What a minibinder needs at the surface of a bacterial exonuclease domain-containing protein

The surface this binder covers is largely helical, with stretches of strand and loop, and it mixes acidic side chains with aromatic and aliphatic ones. It belongs to a bacterial exonuclease domain-containing protein, which an 89-residue minibinder meets mainly through four strands. All structures and effects described here are computed, not measured.

Target sequence: MSRITRPVIIDVEASGFGSDSYPIEVGVVLTSGKRYCSLIFPASEWTHWDAEAAKVHGITKAFLKKYGRPVTEVAKALNSLLADQTVYTDAWAVDLRWITRLFYTAGIYQQFKVSALENILSEAQMNIWHETKNQVLTGVRLKRHRASSDAFIIQETYARTLNQGAD

Starting binder sequence: MSVEEIFEEVLGRVFRSPEEFIDFLRERGFRLLEKEELEKGNIIHYFLVFEKDGKKYAVFAFRRKDRRAFRVFIIREKSYRFFSERRKR

In silico complex, binder last:
Amino acid sequence: MSRITRPVIIDVEASGFGSDSYPIEVGVVLTSGKRYCSLIFPASEWTHWDAEAAKVHGITKAFLKKYGRPVTEVAKALNSLLADQTVYTDAWAVDLRWITRLFYTAGIYQQFKVSALENILSEAQMNIWHETKNQVLTGVRLKRHRASSDAFIIQETYARTLNQGAD
Amino acid sequence: MSVEEIFEEVLGRVFRSPEEFIDFLRERGFRLLEKEELEKGNIIHYFLVFEKDGKKYAVFAFRRKDRRAFRVFIIREKSYRFFSERRKR
Repeated sequence: MSRITRPVIIDVEASGFGSDSYPIEVGVVLTSGKRYCSLIFPASEWTHWDAEAAKVHGITKAFLKKYGRPVTEVAKALNSLLADQTVYTDAWAVDLRWITRLFYTAGIYQQFKVSALENILSEAQMNIWHETKNQVLTGVRLKRHRASSDAFIIQETYARTLNQGAD
Repeated sequence: MSVEEIFEEVLGRVFRSPEEFIDFLRERGFRLLEKEELEKGNIIHYFLVFEKDGKKYAVFAFRRKDRRAFRVFIIREKSYRFFSERRKR
């Protein structure tokens, strides 16, 4: 039985959903299952912050400044991990925008392609996608919502729906 | 019907059109704030933002051009909640 190659998944968390939003966390799961996750230190030109997100504890910008990695370091890490590959996202319309903004701000040429996960999903996979994802969520027992954990859930759901769809 | 129950139905369902989906949520107290369509190849990608009871929900959906099947792929609550708890140092 041939082994199914797991797609590389990228997931992005952002300051909000508006046109001036920016990425604050990126997570990746490679075909091997290895993970990368980083908070992103907000660039100085990233000034439009969603006040609703900040008012819960007032730590959102300060937390990113304390724990976030510089934009250039994150962009370089992503290129190192993903060069010449196509990576997939389940929120393509916004994740593409946020990744583009990351690389534009870093001043670094993006060396990988971001594609919509639905481009590689069959209808059979979609018919069982959401119930399978719920099963993965239950089995993983996530403690904290991280971008790399979300990316892992997506990758595992892809693999299970492909196998179950073959039945 | 709770928001969670509504979303479980939405995520498990194939709609005939984006309009049918939008009407389904409007009948349940949601207001459409934003709609983007991105056509690429055989797929139309949708990004929709709804509001209910002061909360915003981002909906990612798609339709294949050769099918009358609109599918909701993922719904994300107000995107910024990961540091809602205060952290002490």

Each step alters the best design so far and is compared with it. Substitutions are in the binder and are dropped unless said to be kept. They come in pairs, so their individual roles are inferences.

1. What follows from R64E in strand 3 and R89K at the binder's end? Prediction: binding is greatly reduced. Binder R64 forms a salt bridge with target E123 and hydrogen bonds to the backbone of target E118 and L121. Glutamate keeps none of these and brings negative charge to an acidic patch. Binder R89 only grazes target Y67, so position 64 is the likelier cause.

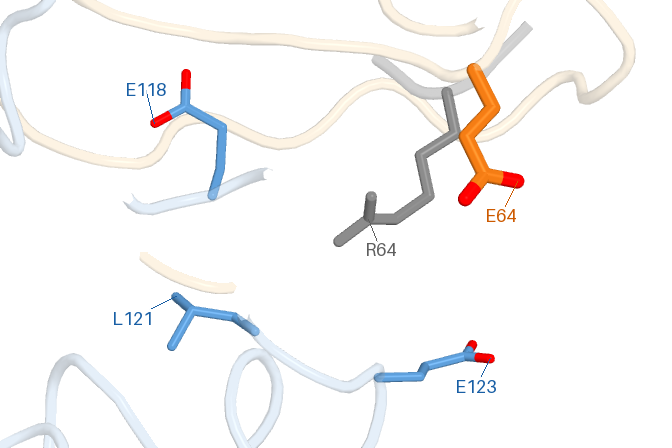
R64E beside target E118, L121 and E123, with the old side chain gray, the new one orange and target residues blue. Each close-up shows one of several predicted models, with close polar atoms joined by dashes; some don't hold up in repeat predictions, and the text doesn't count them.

2. How does the design fare with H45Y in strand 2 and R64H? Prediction: the pair greatly weakens binding. Tyrosine still lies against target W92 and E118 and adds target A116, but loses the histidine's hydrogen bond to E118. Binder H64, shorter than arginine and mostly uncharged, holds no lasting contact. New salt bridges elsewhere do not compensate.

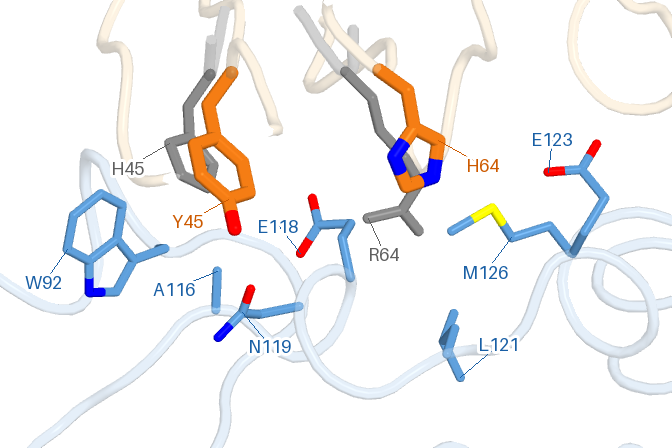
H45Y and R64H with target W92, A116, E118, L121 and E123.

3. What about R64P, together with S84R in a loop? Prediction: binding is diminished. Proline cannot donate hydrogen bonds and suits strands poorly. The links from position 64 to target E118, L121 and E123 vanish, and the binder repositions. Neither serine nor arginine at binder position 84 engages the target consistently.

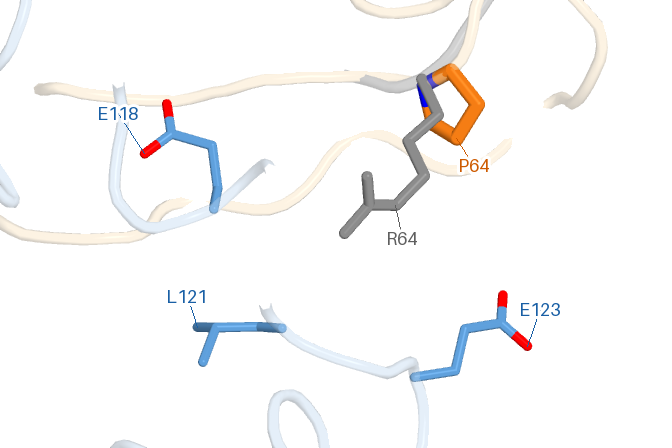
R64P near target E118, L121 and E123.

4. What do R71L in strand 4 and Y80D in a loop do? Prediction: they are strongly deleterious. Binder R71 pairs with target E123, rests on M126 and hydrogen-bonds to N127, while binder Y80 touches target A53. Leucine cannot make those polar links, and aspartate replaces a ring with a charge. The variant cannot be placed reliably on the target, so its contacts cannot show which change matters.

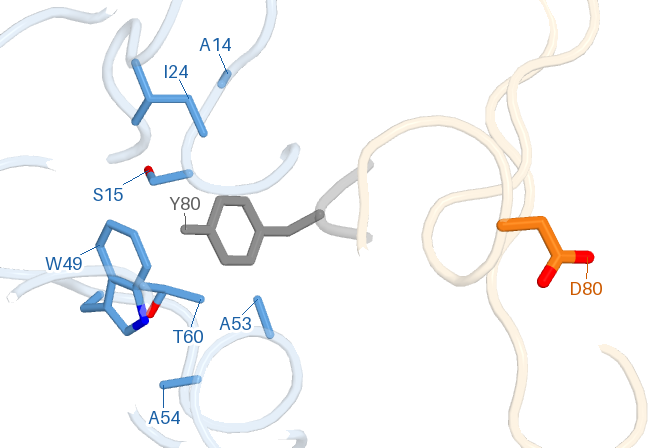
Y80D, laid onto the earlier design's pose, with target residues including I24, W49 and A53.

5. Does binding respond to I43V in strand 2 and I74P in strand 4? Prediction: it is essentially unchanged. Binder I43 lies against target E118 and N119, whereas the shorter valine only brushes N119. Proline preserves the isoleucine's contact with target D90. The binder settles differently, but neither isoleucine appears essential.

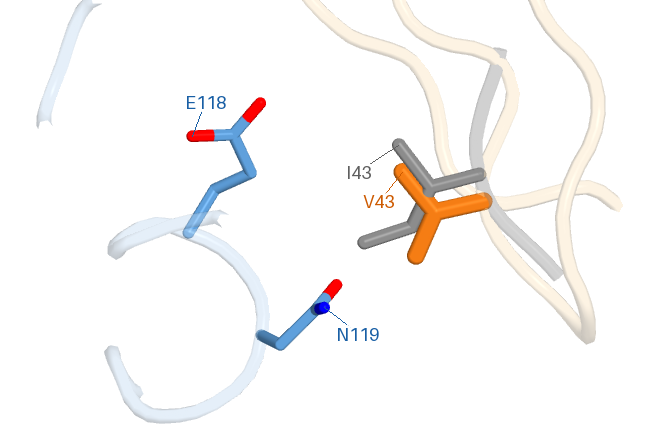
I43V beside target E118 and N119.

6. What is the effect of F62L in strand 3 with F73M in strand 4? Prediction: binding is sharply reduced. Binder F62 covers target E118 and M126, but leucine reaches only E118. Binder F73 nestles among target D90, L117, E118, L121, M126 and W129, of which methionine retains E118 and W129. The binder moves, and its H45 lets go of target E118. Losing both contacts with M126 plausibly loosens the nonpolar core.

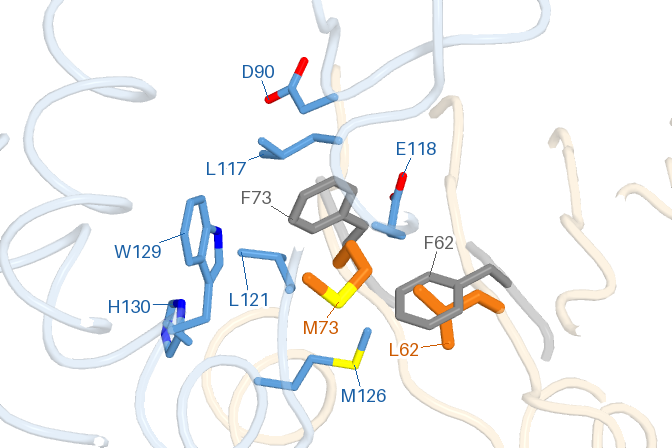
F73M and F62L among target D90, L117, E118, L121, M126 and W129.

7. How do R71W and I74S, both in strand 4, compare? Prediction: they boost binding, and both are kept. Tryptophan gives up the arginine's links to target E123 and N127 but lays a broad ring on M126. Serine stays against target D90 and adds a hydrogen bond to its backbone, which the isoleucine side chain cannot make. Binder R67 takes over from R64 in the salt bridge with target E123, and binder R76 gains one with target D95. Either substitution could be responsible.

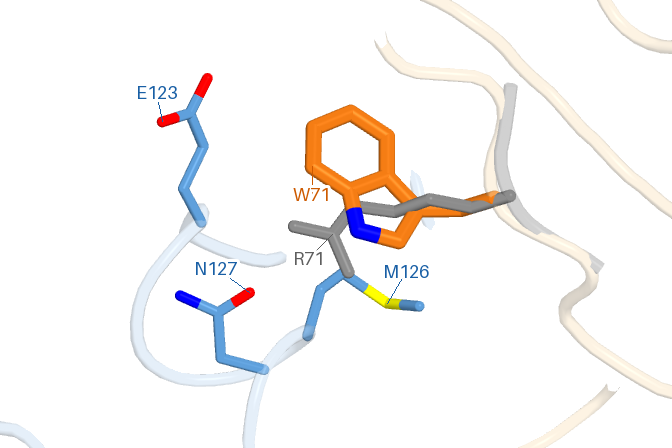
R71W with target E123, M126 and N127.

8. What comes of A58F in strand 3 and R67N in a loop? Prediction: binding is weakened. Position 58 touches target F17 as either alanine or phenylalanine, so the ring finds no new partner. Neutral asparagine loses the salt bridge from binder R67 to target E123 and hardly reaches that residue, a plausible source of the decline.

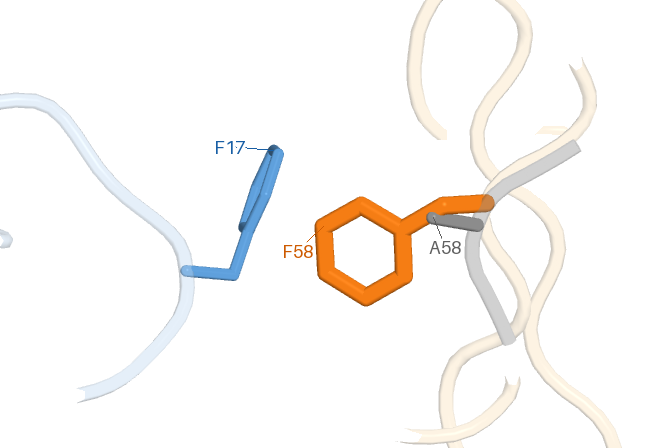
A58F next to target F17.

9. What happens with L11M in the binder's helix and E36R in strand 1? Prediction: binding is reduced. Methionine rests on target H130 just as leucine does. Binder E36 has only a marginal contact with target R97 in this design, and arginine has none. Repulsion between the two arginines is possible, but the contacts do not clearly explain the result.

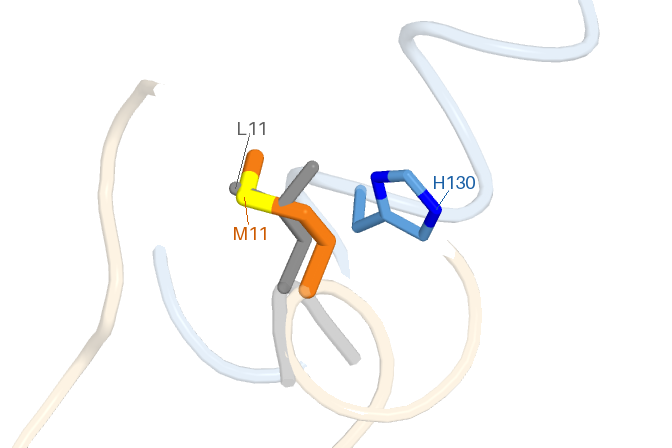
L11M against target H130.

10. Where do L11E and F73A leave the design? Prediction: binding is severely diminished. Glutamate puts a charge in place of the leucine against target H130. Alanine removes the ring that fills the hollow lined by target L117, L121, M126 and W129. An emptied hollow is a reasonable explanation, though no dependable bound arrangement emerges to confirm it.

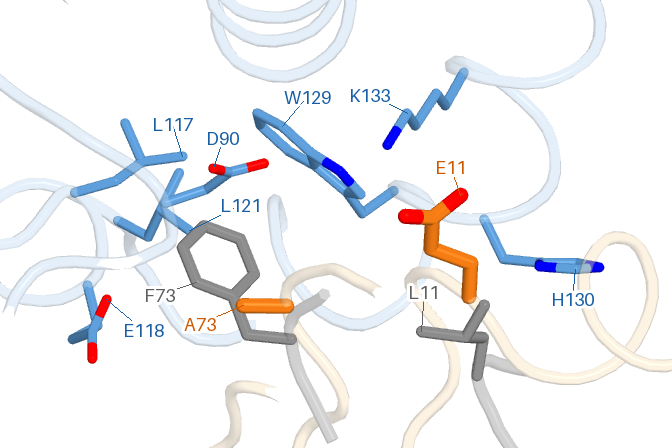
F73A and L11E with target residues including L117, L121, W129 and H130.

11. What results from F62A, plus F83L in a loop? Prediction: the pair is highly deleterious. Alanine keeps the contact with target E118 but loses M126, as leucine does in step 6. Binder F83 rests on target H145 in this design, whereas leucine merely skims target G18. The binder shifts, and its I43 and S74 lose packing. The repeated pattern suggests that position 62 needs enough bulk to reach M126.

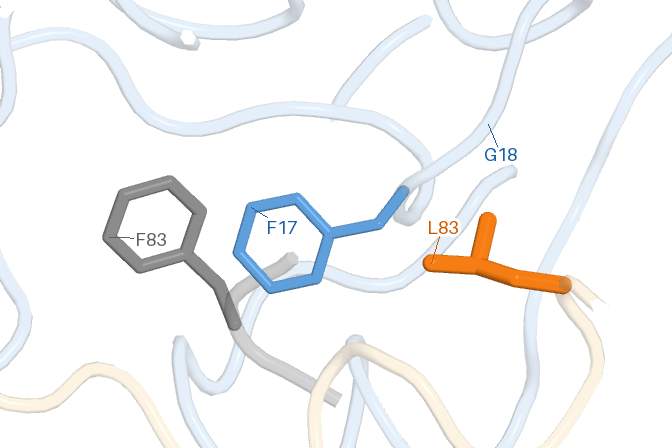
F83L near target F17 and G18, with the old binder laid onto the new pose.

12. How does binding change with R64I and F83N? Prediction: it is much weaker. Isoleucine cannot reproduce the hydrogen bond from binder R64 to the backbone of target L121, and only grazes E123. Asparagine loses target H145, and the binder moves. R64 already lacks its salt bridge here, so the backbone bond may be what its various replacements miss.

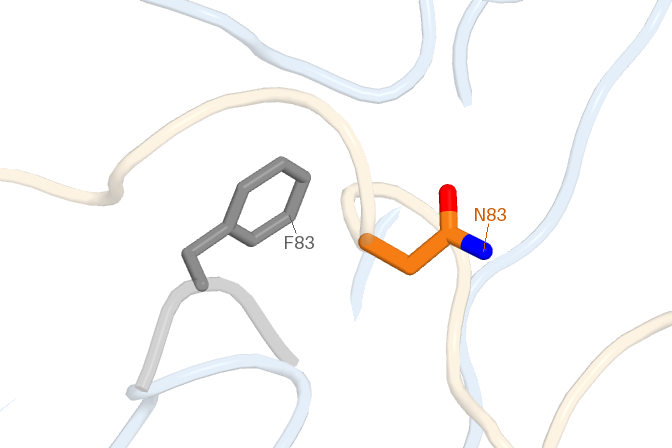
F83N, with the old binder laid onto the new pose and no target residue close enough to draw.

13. What do H45W and the loop substitution F82N bring? Prediction: binding is greatly reduced. Tryptophan keeps target W92 and the hydrogen bond to E118 and adds A116 and N119, but the binder shifts and its I43 loses target E118 and N119. Binder position 82 trades packing against target I59 for glancing contacts with V56 and H57. Since tyrosine at 45 also accompanies displacement of I43, larger rings may crowd this spot.

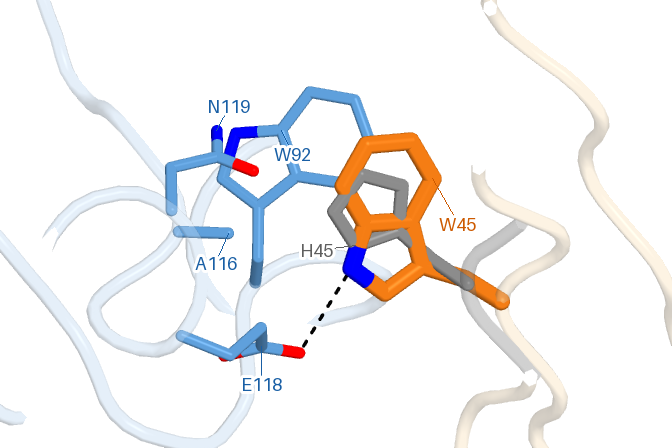
H45W with target W92, A116, E118 and N119.

14. What if A58F is paired with R76S in strand 4? Prediction: binding is strongly diminished. Binder R76 forms salt bridges with target D11, D90 and D95, hydrogen-bonds to the backbone of V12 and lies against F17. Short, neutral serine does none of this. As the binder moves, its F58 loses target F17 and its S74 loses target D90. The larger decline than in step 8 suggests that the acidic cluster needs its positive partner.

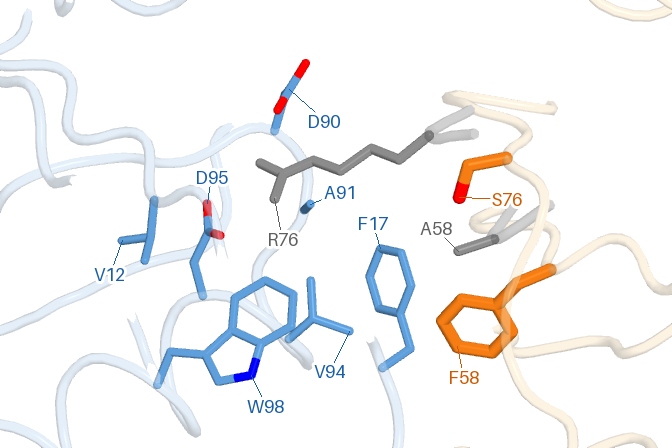
R76S and A58F with target V12, F17, D90 and D95.

15. What is the outcome of L38I in strand 1 with F73L? Prediction: binding is improved, and both are kept. Binder L38 has no persistent contact in the preceding design, while isoleucine meets target W92. Leucine at 73 retains target D90, M126 and W129 but gives up L117, E118 and L121. The binder resettles, and its V72 regains a backbone hydrogen bond to target H130. Position 73 evidently need not be aromatic, although the gain cannot be assigned to either change.

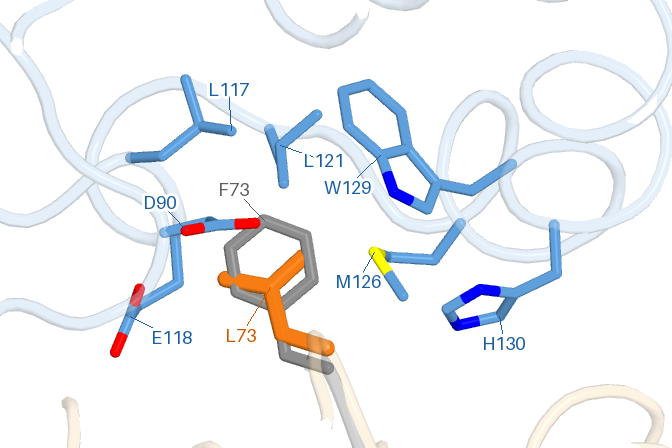
F73L among target D90, L117, E118, L121, M126 and W129.

16. How do F47L in strand 2 and Y80F perform? Prediction: the pair is neutral. Binder F47 touches target A93 and V94, and leucine keeps only A93. Binder Y80 makes no stable contact in this design, whereas phenylalanine, in a shifted arrangement, lies against target H57 with a backbone hydrogen bond. The gains and losses may cancel.

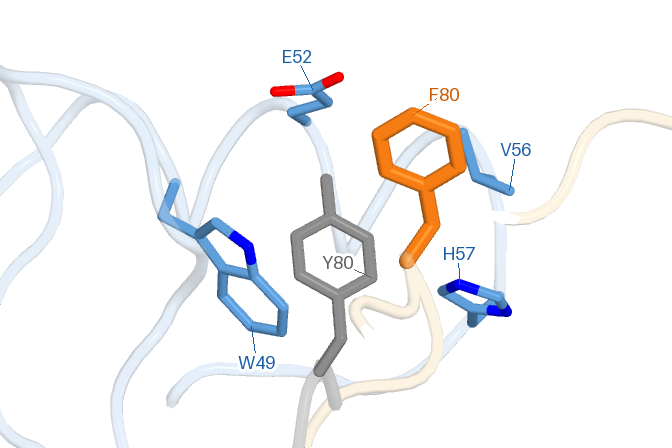
Y80F near target W49, E52, V56 and H57, with the old binder laid onto the new pose.

The best design overall comes from step 15 and carries L38I, R71W, F73L and I74S. It is predicted to bind far more strongly than the start, with a confidently modelled interface.

Final binder sequence: MSVEEIFEEVLGRVFRSPEEFIDFLRERGFRLLEKEEIEKGNIIHYFLVFEKDGKKYAVFAFRRKDRRAFWVLSIREKSYRFFSERRKR

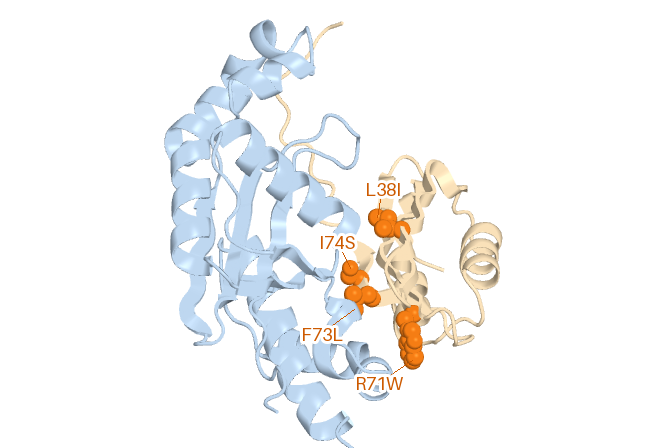
The final complex, with the target pale blue, the binder pale orange and side chains that differ from the start as orange spheres.

The predictions favor a nonpolar core over target M126 and W129, supplied by binder F62, W71 and L73. Around it they favor arginines: binder R76 for the target's D11, D90 and D95 cluster, R67 for target E123, and R64 for the backbone of target L121. They also favor a small hydrogen-bonding residue at binder position 74 facing target D90, histidine at 45 between target W92 and E118, and isoleucine at 38 against target W92. Binder positions 43 and 47 appear more tolerant.

Though every inference rests on paired changes, the predictions argue against replacing those three arginines, shrinking binder position 62, cutting 73 down to alanine, or enlarging 45 or 58. They also give no support to removing the binder's rings at 82 and 83 or placing a positive charge at 36, opposite target R97.